# Refining a nanobody against a PAAR motif protein

Target, a PAAR motif sequence: MTVRAPFNPNRGGNQVVTPGAASASVTINPISKSVRLVNSGANICHVRIGTGGQTATTGDLPIRAGSEVILSKGEGEDTLAHISAAGTTLHIQPGQGGV

Starting nanobody (VHH): QVQLQESGGGLVQAGGSLRLSCAASGFTVSTYNMGWYRQAPGKEREFVAAIFRDGDTGYADSVKGRFTISRDNAKNTVYLQMNSLKPEDTAVYYCAAFNFTGNDGFRYWGQGTQVTVSS

Modelled complex:
Amino acid sequence: MTVRAPFNPNRGGNQVVTPGAASASVTINPISKSVRLVNSGANICHVRIGTGGQTATTGDLPIRAGSEVILSKGEGEDTLAHISAAGTTLHIQPGQGGV
Amino acid sequence: QVQLQESGGGLVQAGGSLRLSCAASGFTVSTYNMGWYRQAPGKEREFVAAIFRDGDTGYADSVKGRFTISRDNAKNTVYLQMNSLKPEDTAVYYCAAFNFTGNDGFRYWGQGTQVTVSS
Repeated sequence: MTVRAPFNPNRGGNQVVTPGAASASVTINPISKSVRLVNSGANICHVRIGTGGQTATTGDLPIRAGSEVILSKGEGEDTLAHISAAGTTLHIQPGQGGV
Repeated sequence: QVQLQESGGGLVQAGGSLRLSCAASGFTVSTYNMGWYRQAPGKEREFVAAIFRDGDTGYADSVKGRFTISRDNAKNTVYLQMNSLKPEDTAVYYCAAFNFTGNDGFRYWGQGTQVTVSS
């Protein structure tokens, strides 16, 4: 039986983006194996994590308003794309563990 | 204007070593996070190694223990020492400068240098 390690943020600090109706992306810490996402705004957004040019669509991972998720991330994945038809605020915190 | 110029690539036998250099101009390497990525034909560009502003380093699992990133601030240059090379290390290697600050995350790329590892 394995106890899950607590989430430990990487030395690249928190980032805050404002997903809008058109997909946009931001560079994130490439060495993290986890990412903590918090949608602190009023509307849903969708995200896609990968390497290089990424475009988010509403078919990508939904992050509901007011929710937090911690996801596994591939080491070397350095791009988070985001979209939100009605607009919101998304906090991005790369790290290790928590998954 | 920011410019990154890679050098030191070439053909090497498996088990051999190469040192890549990335000379920077237009900025001081110690003020950015610096890194190396690579891209093999038909594959996506992948992370290899990074050296952060504070001197900490990070590596992809596939290269840990074999590759070492370092920085020479006097020469404004970042290095990638590649040891125990394997055919799967064959790729174009790119130097990158990047930052993770709020909405301002960004990345600059060099032109790339070819590394070919033969068995």

The site on the target comprised the stretch from R11 to V16, the strand residue T27 with loop residues N29 to I31, the loop from T51 to G53, and E75, G76 and D78. Numbering ran sequentially along each chain and followed no antibody scheme.

All structures and effects on binding were computed rather than measured. Each candidate was made from the working design, the best binder up to that point, and compared with it. Mutations were always in the binder, which at the outset could not be placed reliably on the target.

## 1. F100Q

Binding was evaluated for F100Q, in CDR3, which was predicted to hurt it. Neither the phenylalanine nor the glutamine version had a dependable pose, so contacts could not explain the loss. The starting sequence remained the working design.

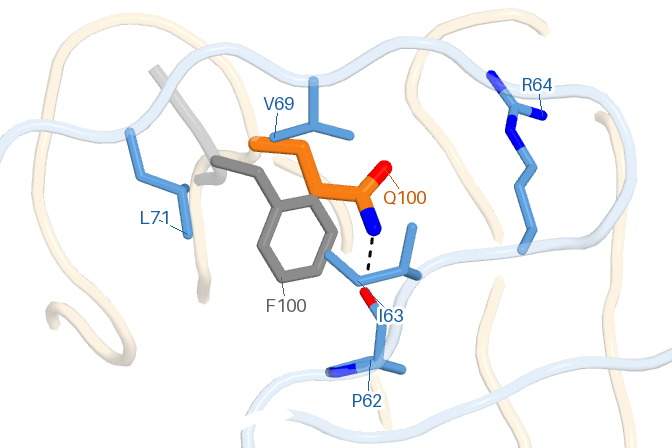
F100Q, with the old binder laid onto the new pose, showing the old side chain in gray, the new one in orange and target residues P62, I63, R64, V69 and L71 in blue. Each close-up shows one of several predicted models, with close polar atoms joined by dashes; a bond that most other predictions lack is treated as absent in the text.

## 2. F52N

The binder bearing F52N, in CDR2, outperformed the working design in the prediction. A credible pose emerged, with N52 resting against target I31. The smaller, polar side chain may have fitted where an aromatic ring could not. The mutation was kept.

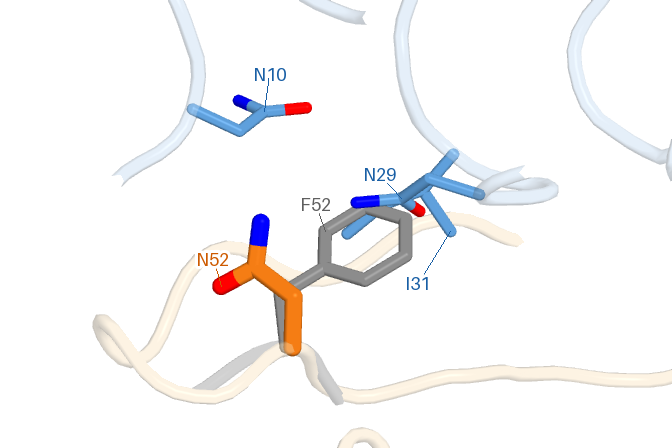
F52N near target N10, N29 and I31, with the old binder laid onto the new pose.

## 3. G58N

When the binder took on G58N, in CDR2, its predicted engagement was impaired. G58 had grazed target I31 and E75, whereas asparagine left the pose uncertain. The position may have needed the small size or backbone freedom of glycine, which stayed.

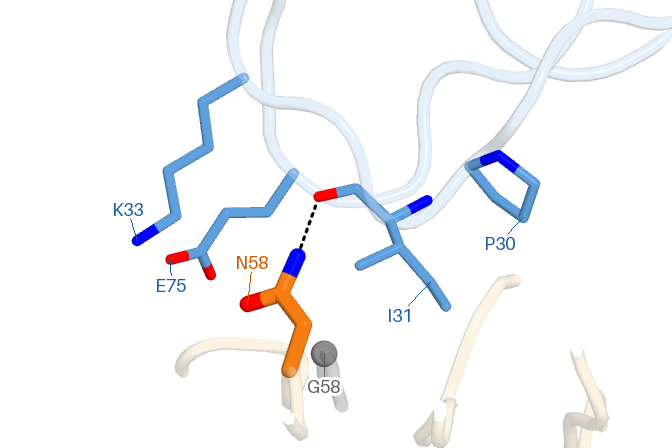
G58N near target P30, I31, K33 and E75.

## 4. N99D

With N99D, in CDR3, the binder was predicted to hold the target more firmly. Neither residue made a lasting contact with the target, so the benefit may have been indirect, perhaps through the shape of the loop. D99 was carried forward.

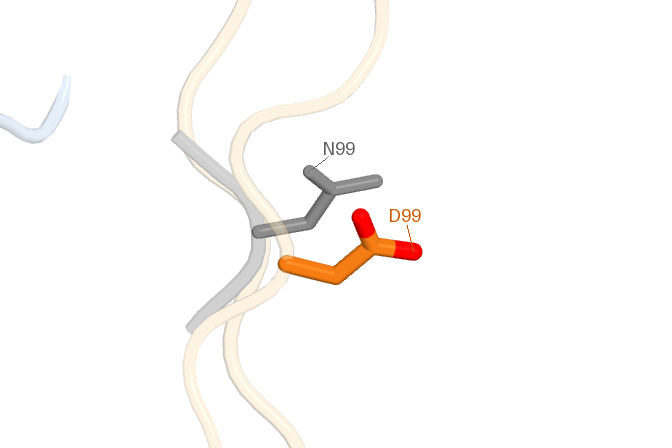
N99D, with no target residue close enough to be drawn.

## 5. F100L, D104S and G105R

Once F100L, D104S and G105R were in CDR3, predicted affinity was lower. F100 had lain against target T27, I28 and N29, of which leucine kept only N29. S104 lost the aspartate's faint contacts, and R105 only brushed target T27. Binder N52 also lost its hydrogen bond to target N29. No single mutation could be blamed, and the set was discarded.

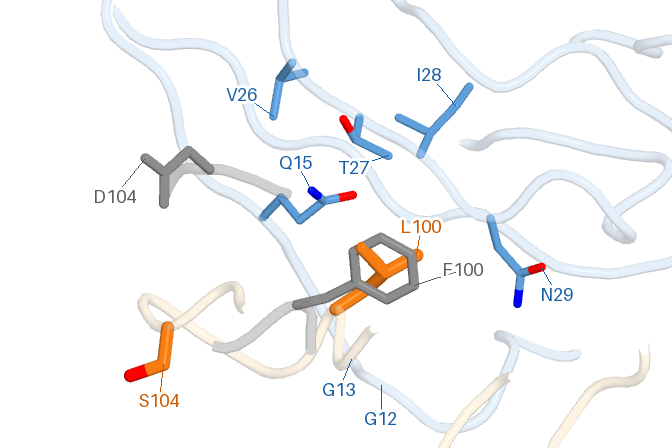
F100L and D104S near target Q15, V26, T27, I28 and N29.

## 6. T57P

For T57P, in CDR2, the prediction was that binding held about level. Threonine had skimmed target I31 and E75, and proline skimmed only I31, suggesting a peripheral position. T57 remained in the working design.

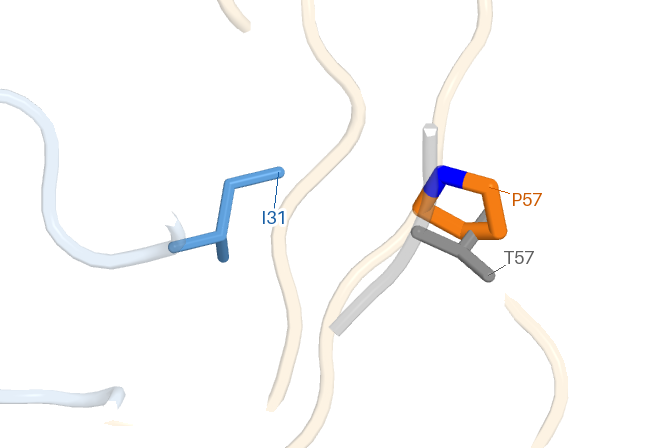
T57P near target I31.

## 7. N33Q

Evaluation of N33Q, in CDR1, indicated that it helped predicted binding. N33 had scarcely reached target N29. Glutamine, longer by a methylene group, hydrogen-bonded to N29 and leaned on target I31, so reach probably mattered.

Elsewhere, binder D54 gained a salt bridge to target R11, and the binder's Y59 backbone bonded to target E75. Binder N52 gave up its bond to N29, and binder R107 left target T27 and D78. Q33 was adopted.

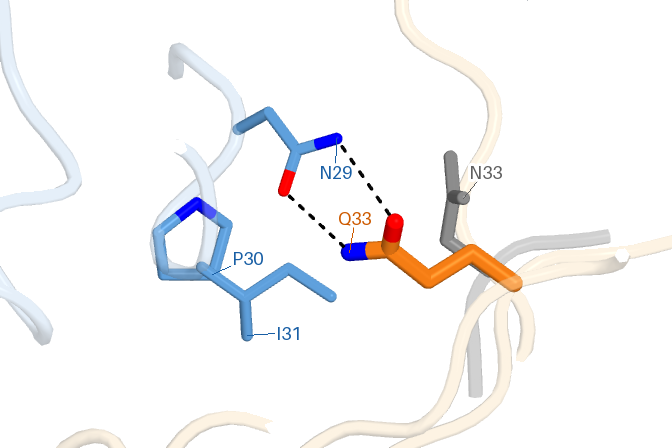
N33Q near target N29, P30 and I31.

## 8. D54Q

The binder bearing D54Q, in CDR2, was predicted to perform much like the working design. The salt bridge to target R11 gave way to simple packing against that arginine, suggesting that the charge pair was replaceable. With nothing gained, D54 stayed.

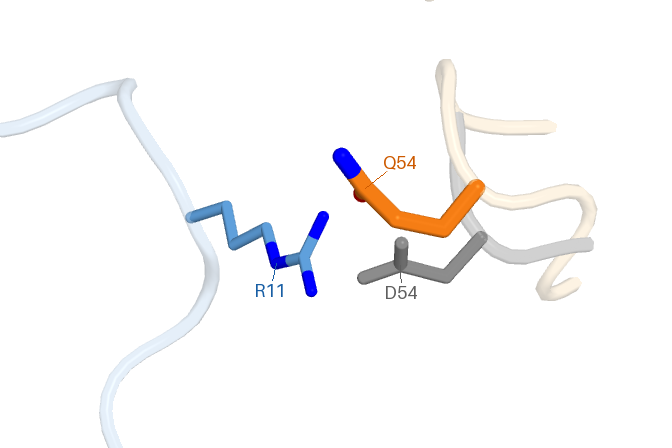
D54Q near target R11.

## 9. T57I

When the binder acquired T57I, in CDR2, its modelled engagement suffered. Isoleucine kept a glancing contact with target E75 but not with I31, and the backbone of binder F100 lost its hydrogen bond to target Q15. The cost may therefore have arisen away from the mutation, which was not kept here.

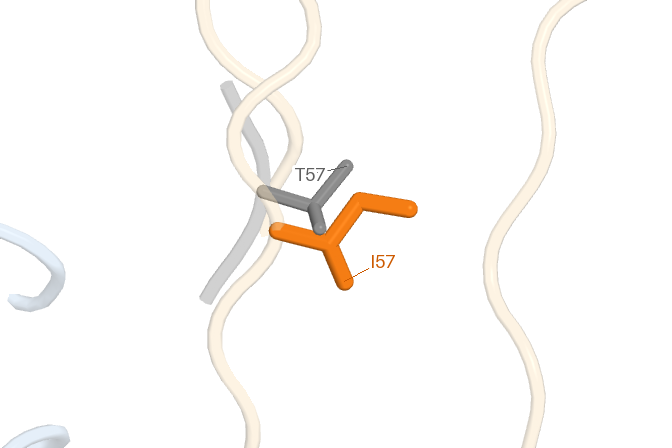
T57I, with no target residue near enough to be drawn.

## 10. D54N

With D54N, in CDR2, the binder was expected to hold the target less firmly. A hydrogen bond replaced the salt bridge to target R11, and binder F100 lost its backbone bond to target Q15. Because neutral glutamine had been tolerated, loss of charge alone was an inadequate explanation; the shorter amide perhaps compensated less well. D54 was retained.

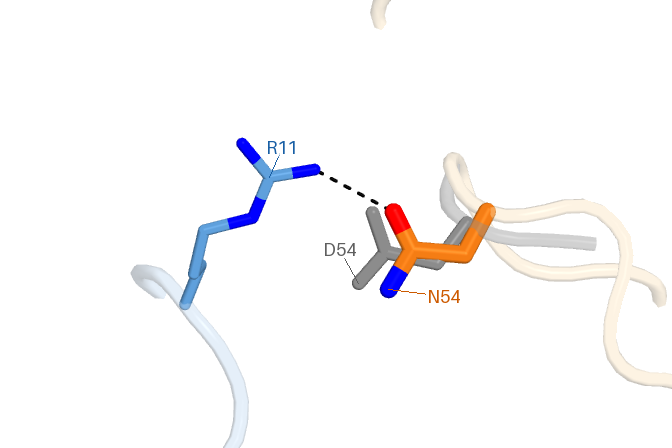
D54N near target R11.

## 11. F100N

Once F100N was in CDR3, computed affinity fell. The ring had covered target Q15 and T27 through P30. Asparagine preserved the backbone hydrogen bond to Q15 but packed only against T27. New hydrogen bonds from binder N52 and R53 apparently did not repay the lost surface, and F100 stayed.

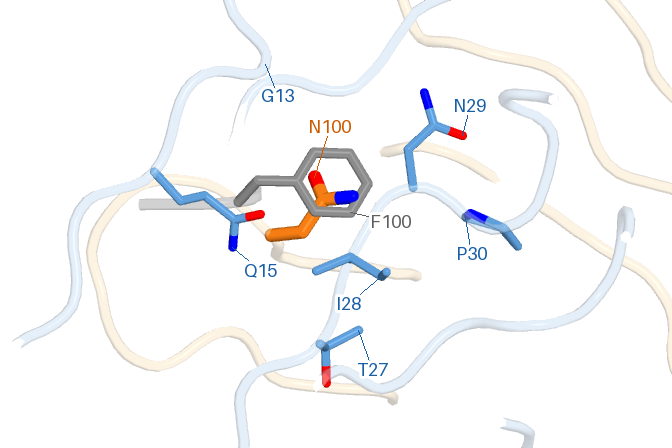
F100N near target G13, Q15 and T27 through P30.

## 12. T101S

In the case of T101S, in CDR3, predicted binding was essentially unchanged. Neither residue touched the target consistently, so the threonine's methyl group probably contributed little. The mutation was not adopted.

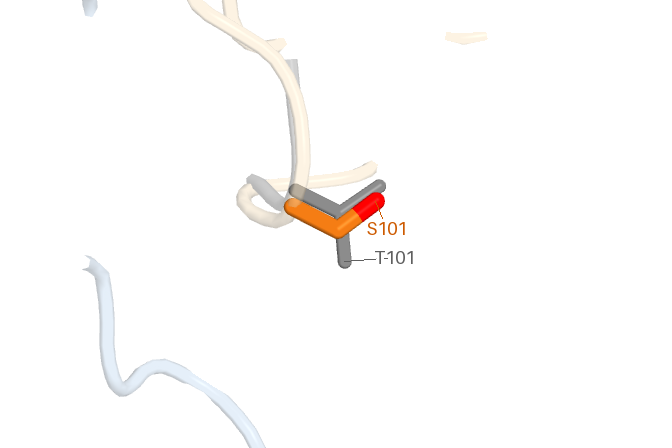
T101S, with no target residue close enough to appear.

## 13. D104T

Binding was computed for D104T, in CDR3, which weakened it. The backbone of D104 had hydrogen-bonded to target T27, whereas threonine only brushed Q15, V26 and T27. Binder R107 regained target T27 and D78, but binder D54 and Y59 lost their bonds to R11 and E75, respectively. The exchange seemed unfavorable, and D104 remained.

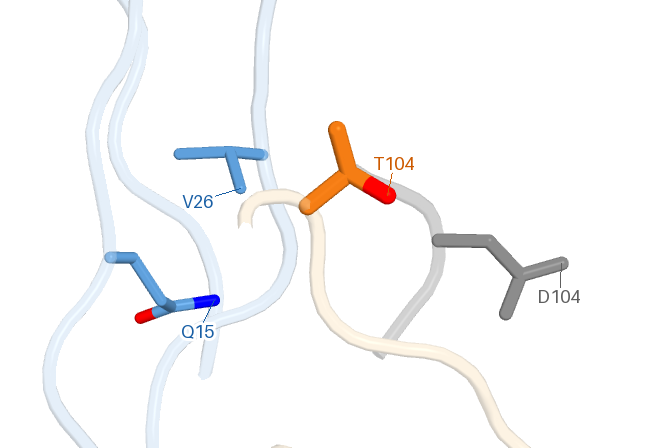
D104T near target Q15 and V26, with the old binder laid onto the new pose.

## 14. R53N

The binder bearing R53N, in CDR2, underperformed the working design in the prediction. R53 had sat close to target R11, another positive residue, which asparagine only grazed. Removing a like charge might have helped, but binder Q33 lost its packing against target I31, and hydrogen bonds to target G53 and E75 disappeared. These losses may have outweighed gains elsewhere. R53 stayed.

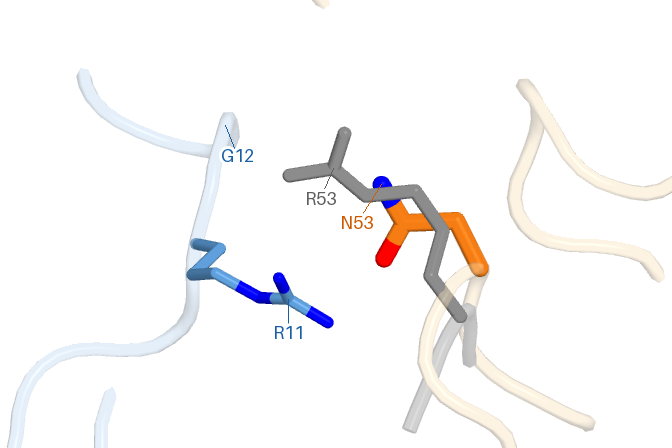
R53N near target R11 and G12.

## 15. T57I, D104S and G105V

When the binder took on T57I in CDR2 with D104S and G105V in CDR3, its predicted engagement was enhanced. The pose shifted. G105 had hardly met target T27, but valine nestled against G13, Q15 and T27 and hydrogen-bonded through its backbone to Q15. S104 lacked the aspartate's backbone bond to T27, and I57 only skimmed target E75.

Binder F100 left target Q15 and reached G12, while binder N103 formed a backbone-to-backbone hydrogen bond with target V16. This candidate alone could not apportion the credit. All three mutations entered the working design.

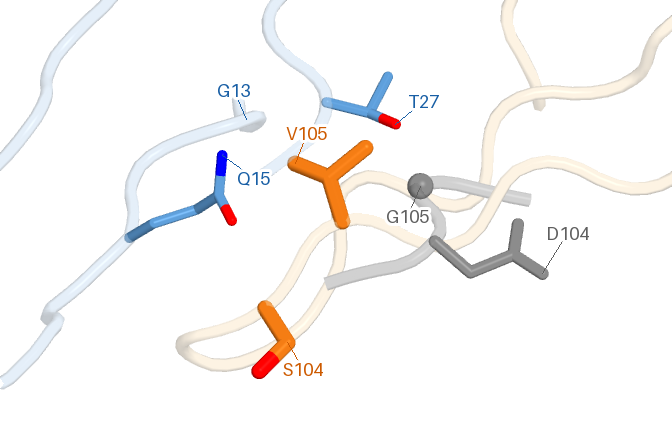
G105V and D104S near target G13, Q15 and T27.

## 16. V105G

With the CDR3 reversion V105G, the binder was predicted to hold the target far less firmly. Glycine made only faint contact with target Q15 and T27, and binder F100 and N103 lost their links to target G12 and V16. This isolated valine as important in the new background, where its branched side chain probably both filled space and steadied the loop. V105 was retained.

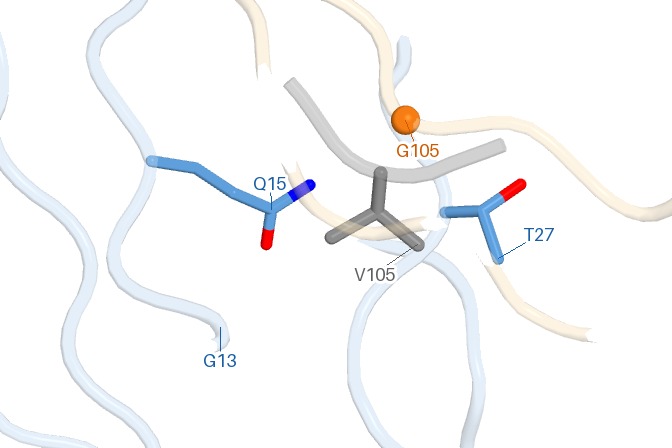
V105G near target G13, Q15 and T27.

## 17. F100L

Once F100L alone was introduced into CDR3, expected affinity was lower. Leucine still lay against target G12 and G13 and kept the backbone pairing with G13, but no longer reached N29. As in the earlier pose, the larger ring seemed to span more of the site. F100 stayed.

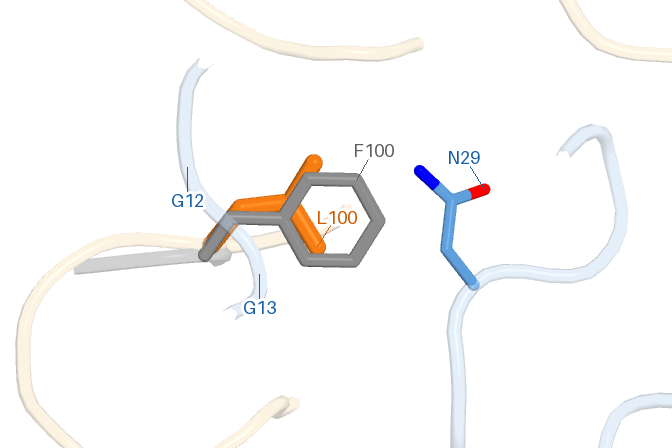
F100L near target G12, G13 and N29.

## 18. N52Y, R53E and G102T

For N52Y and R53E in CDR2, combined with G102T in CDR3, predicted binding worsened greatly. N52 had rested on target I31, R53 had lain along target R11 and bonded to its backbone, and G102 had grazed target N14. The mutant could not be placed reliably. A ring at position 52 was a plausible cause, given the earlier F52N result, but the effects were not separated. None was kept.

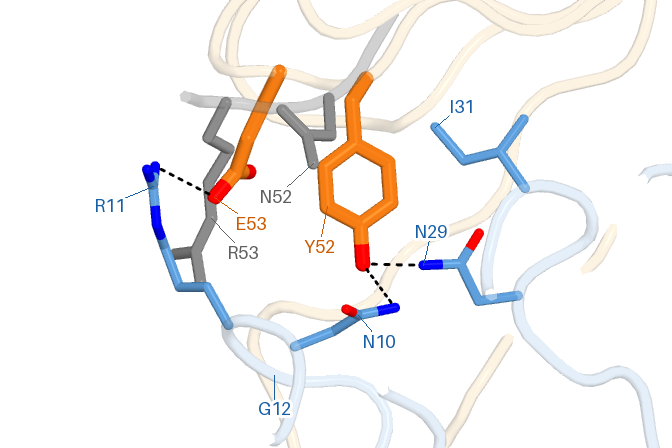
N52Y and R53E near target N10, R11, G12, N29 and I31.

## 19. Q33I

Binding was evaluated for Q33I, in CDR1, which was predicted to hurt it severely. Glutamine had hydrogen-bonded to target N29 and leaned on I31. Isoleucine pressed against N29 and P30 but had no polar side-chain group, and binder R53 lost its packing against target R11. Together with N33Q, this suggested a need for both length and an amide. Q33 stayed.

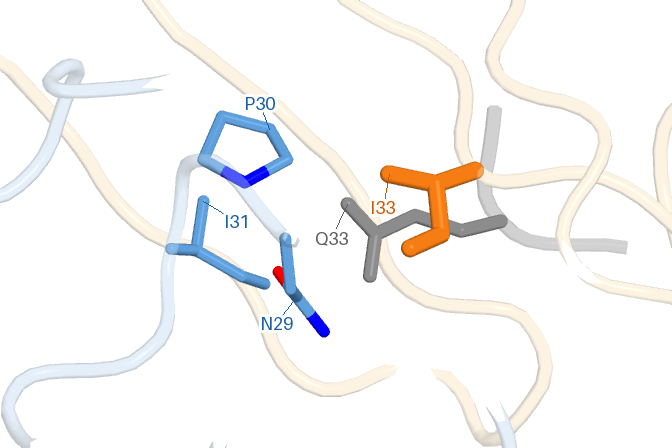
Q33I near target N29, P30 and I31.

## The resulting design

The best design carried N33Q, F52N, T57I, N99D, D104S and G105V. It had a confidently modelled interface and was predicted to bind far better than the starting nanobody.

Final sequence: QVQLQESGGGLVQAGGSLRLSCAASGFTVSTYQMGWYRQAPGKEREFVAAINRDGDIGYADSVKGRFTISRDNAKNTVYLQMNSLKPEDTAVYYCAAFDFTGNSVFRYWGQGTQVTVSS

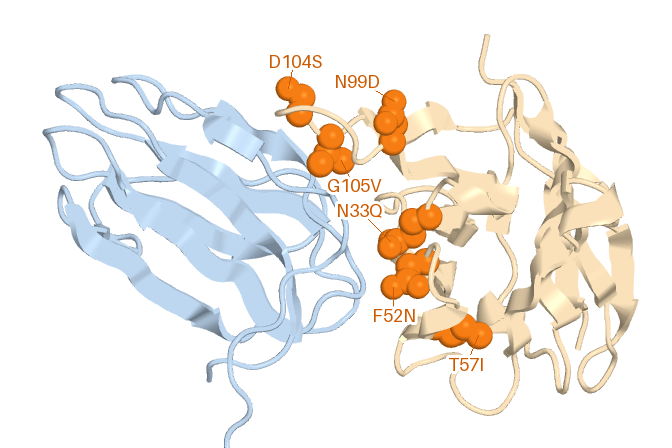
The whole final complex, with the target in pale blue, the binder in pale orange and side chains that differ from the start as orange spheres.

## What the target wanted from a binder

The predictions favored a CDR3 that combined nonpolar packing with backbone hydrogen bonds. An aromatic F100 spanned target G12, G13 and N29, a compact, branched V105 met G13, Q15 and T27, and binder N103 paired with the backbone of target V16. Aspartate was preferred to asparagine at binder position 99, although no contact explained why.

In the other binder loops, the predictions favored a long amide at 33 to reach target N29, a small polar residue at 52 beside target I31, and glycine at 58. Facing target R11, they favored arginine at 53 despite its charge, and aspartate or glutamine at 54.

Several unmutated binder residues completed the modelled interface, although their preferences went untested. F47 covered target P30, I31 and G76, and F98 lay against T27 and P30. Binder Y37 and R107 bonded to target D78, and binder K64 formed a salt bridge with target E75.

The predictions argued against smaller side chains at binder position 100, glycine at 105, a short or nonpolar residue at 33, asparagine at 53, 54 or 58, and probably an aromatic ring at 52.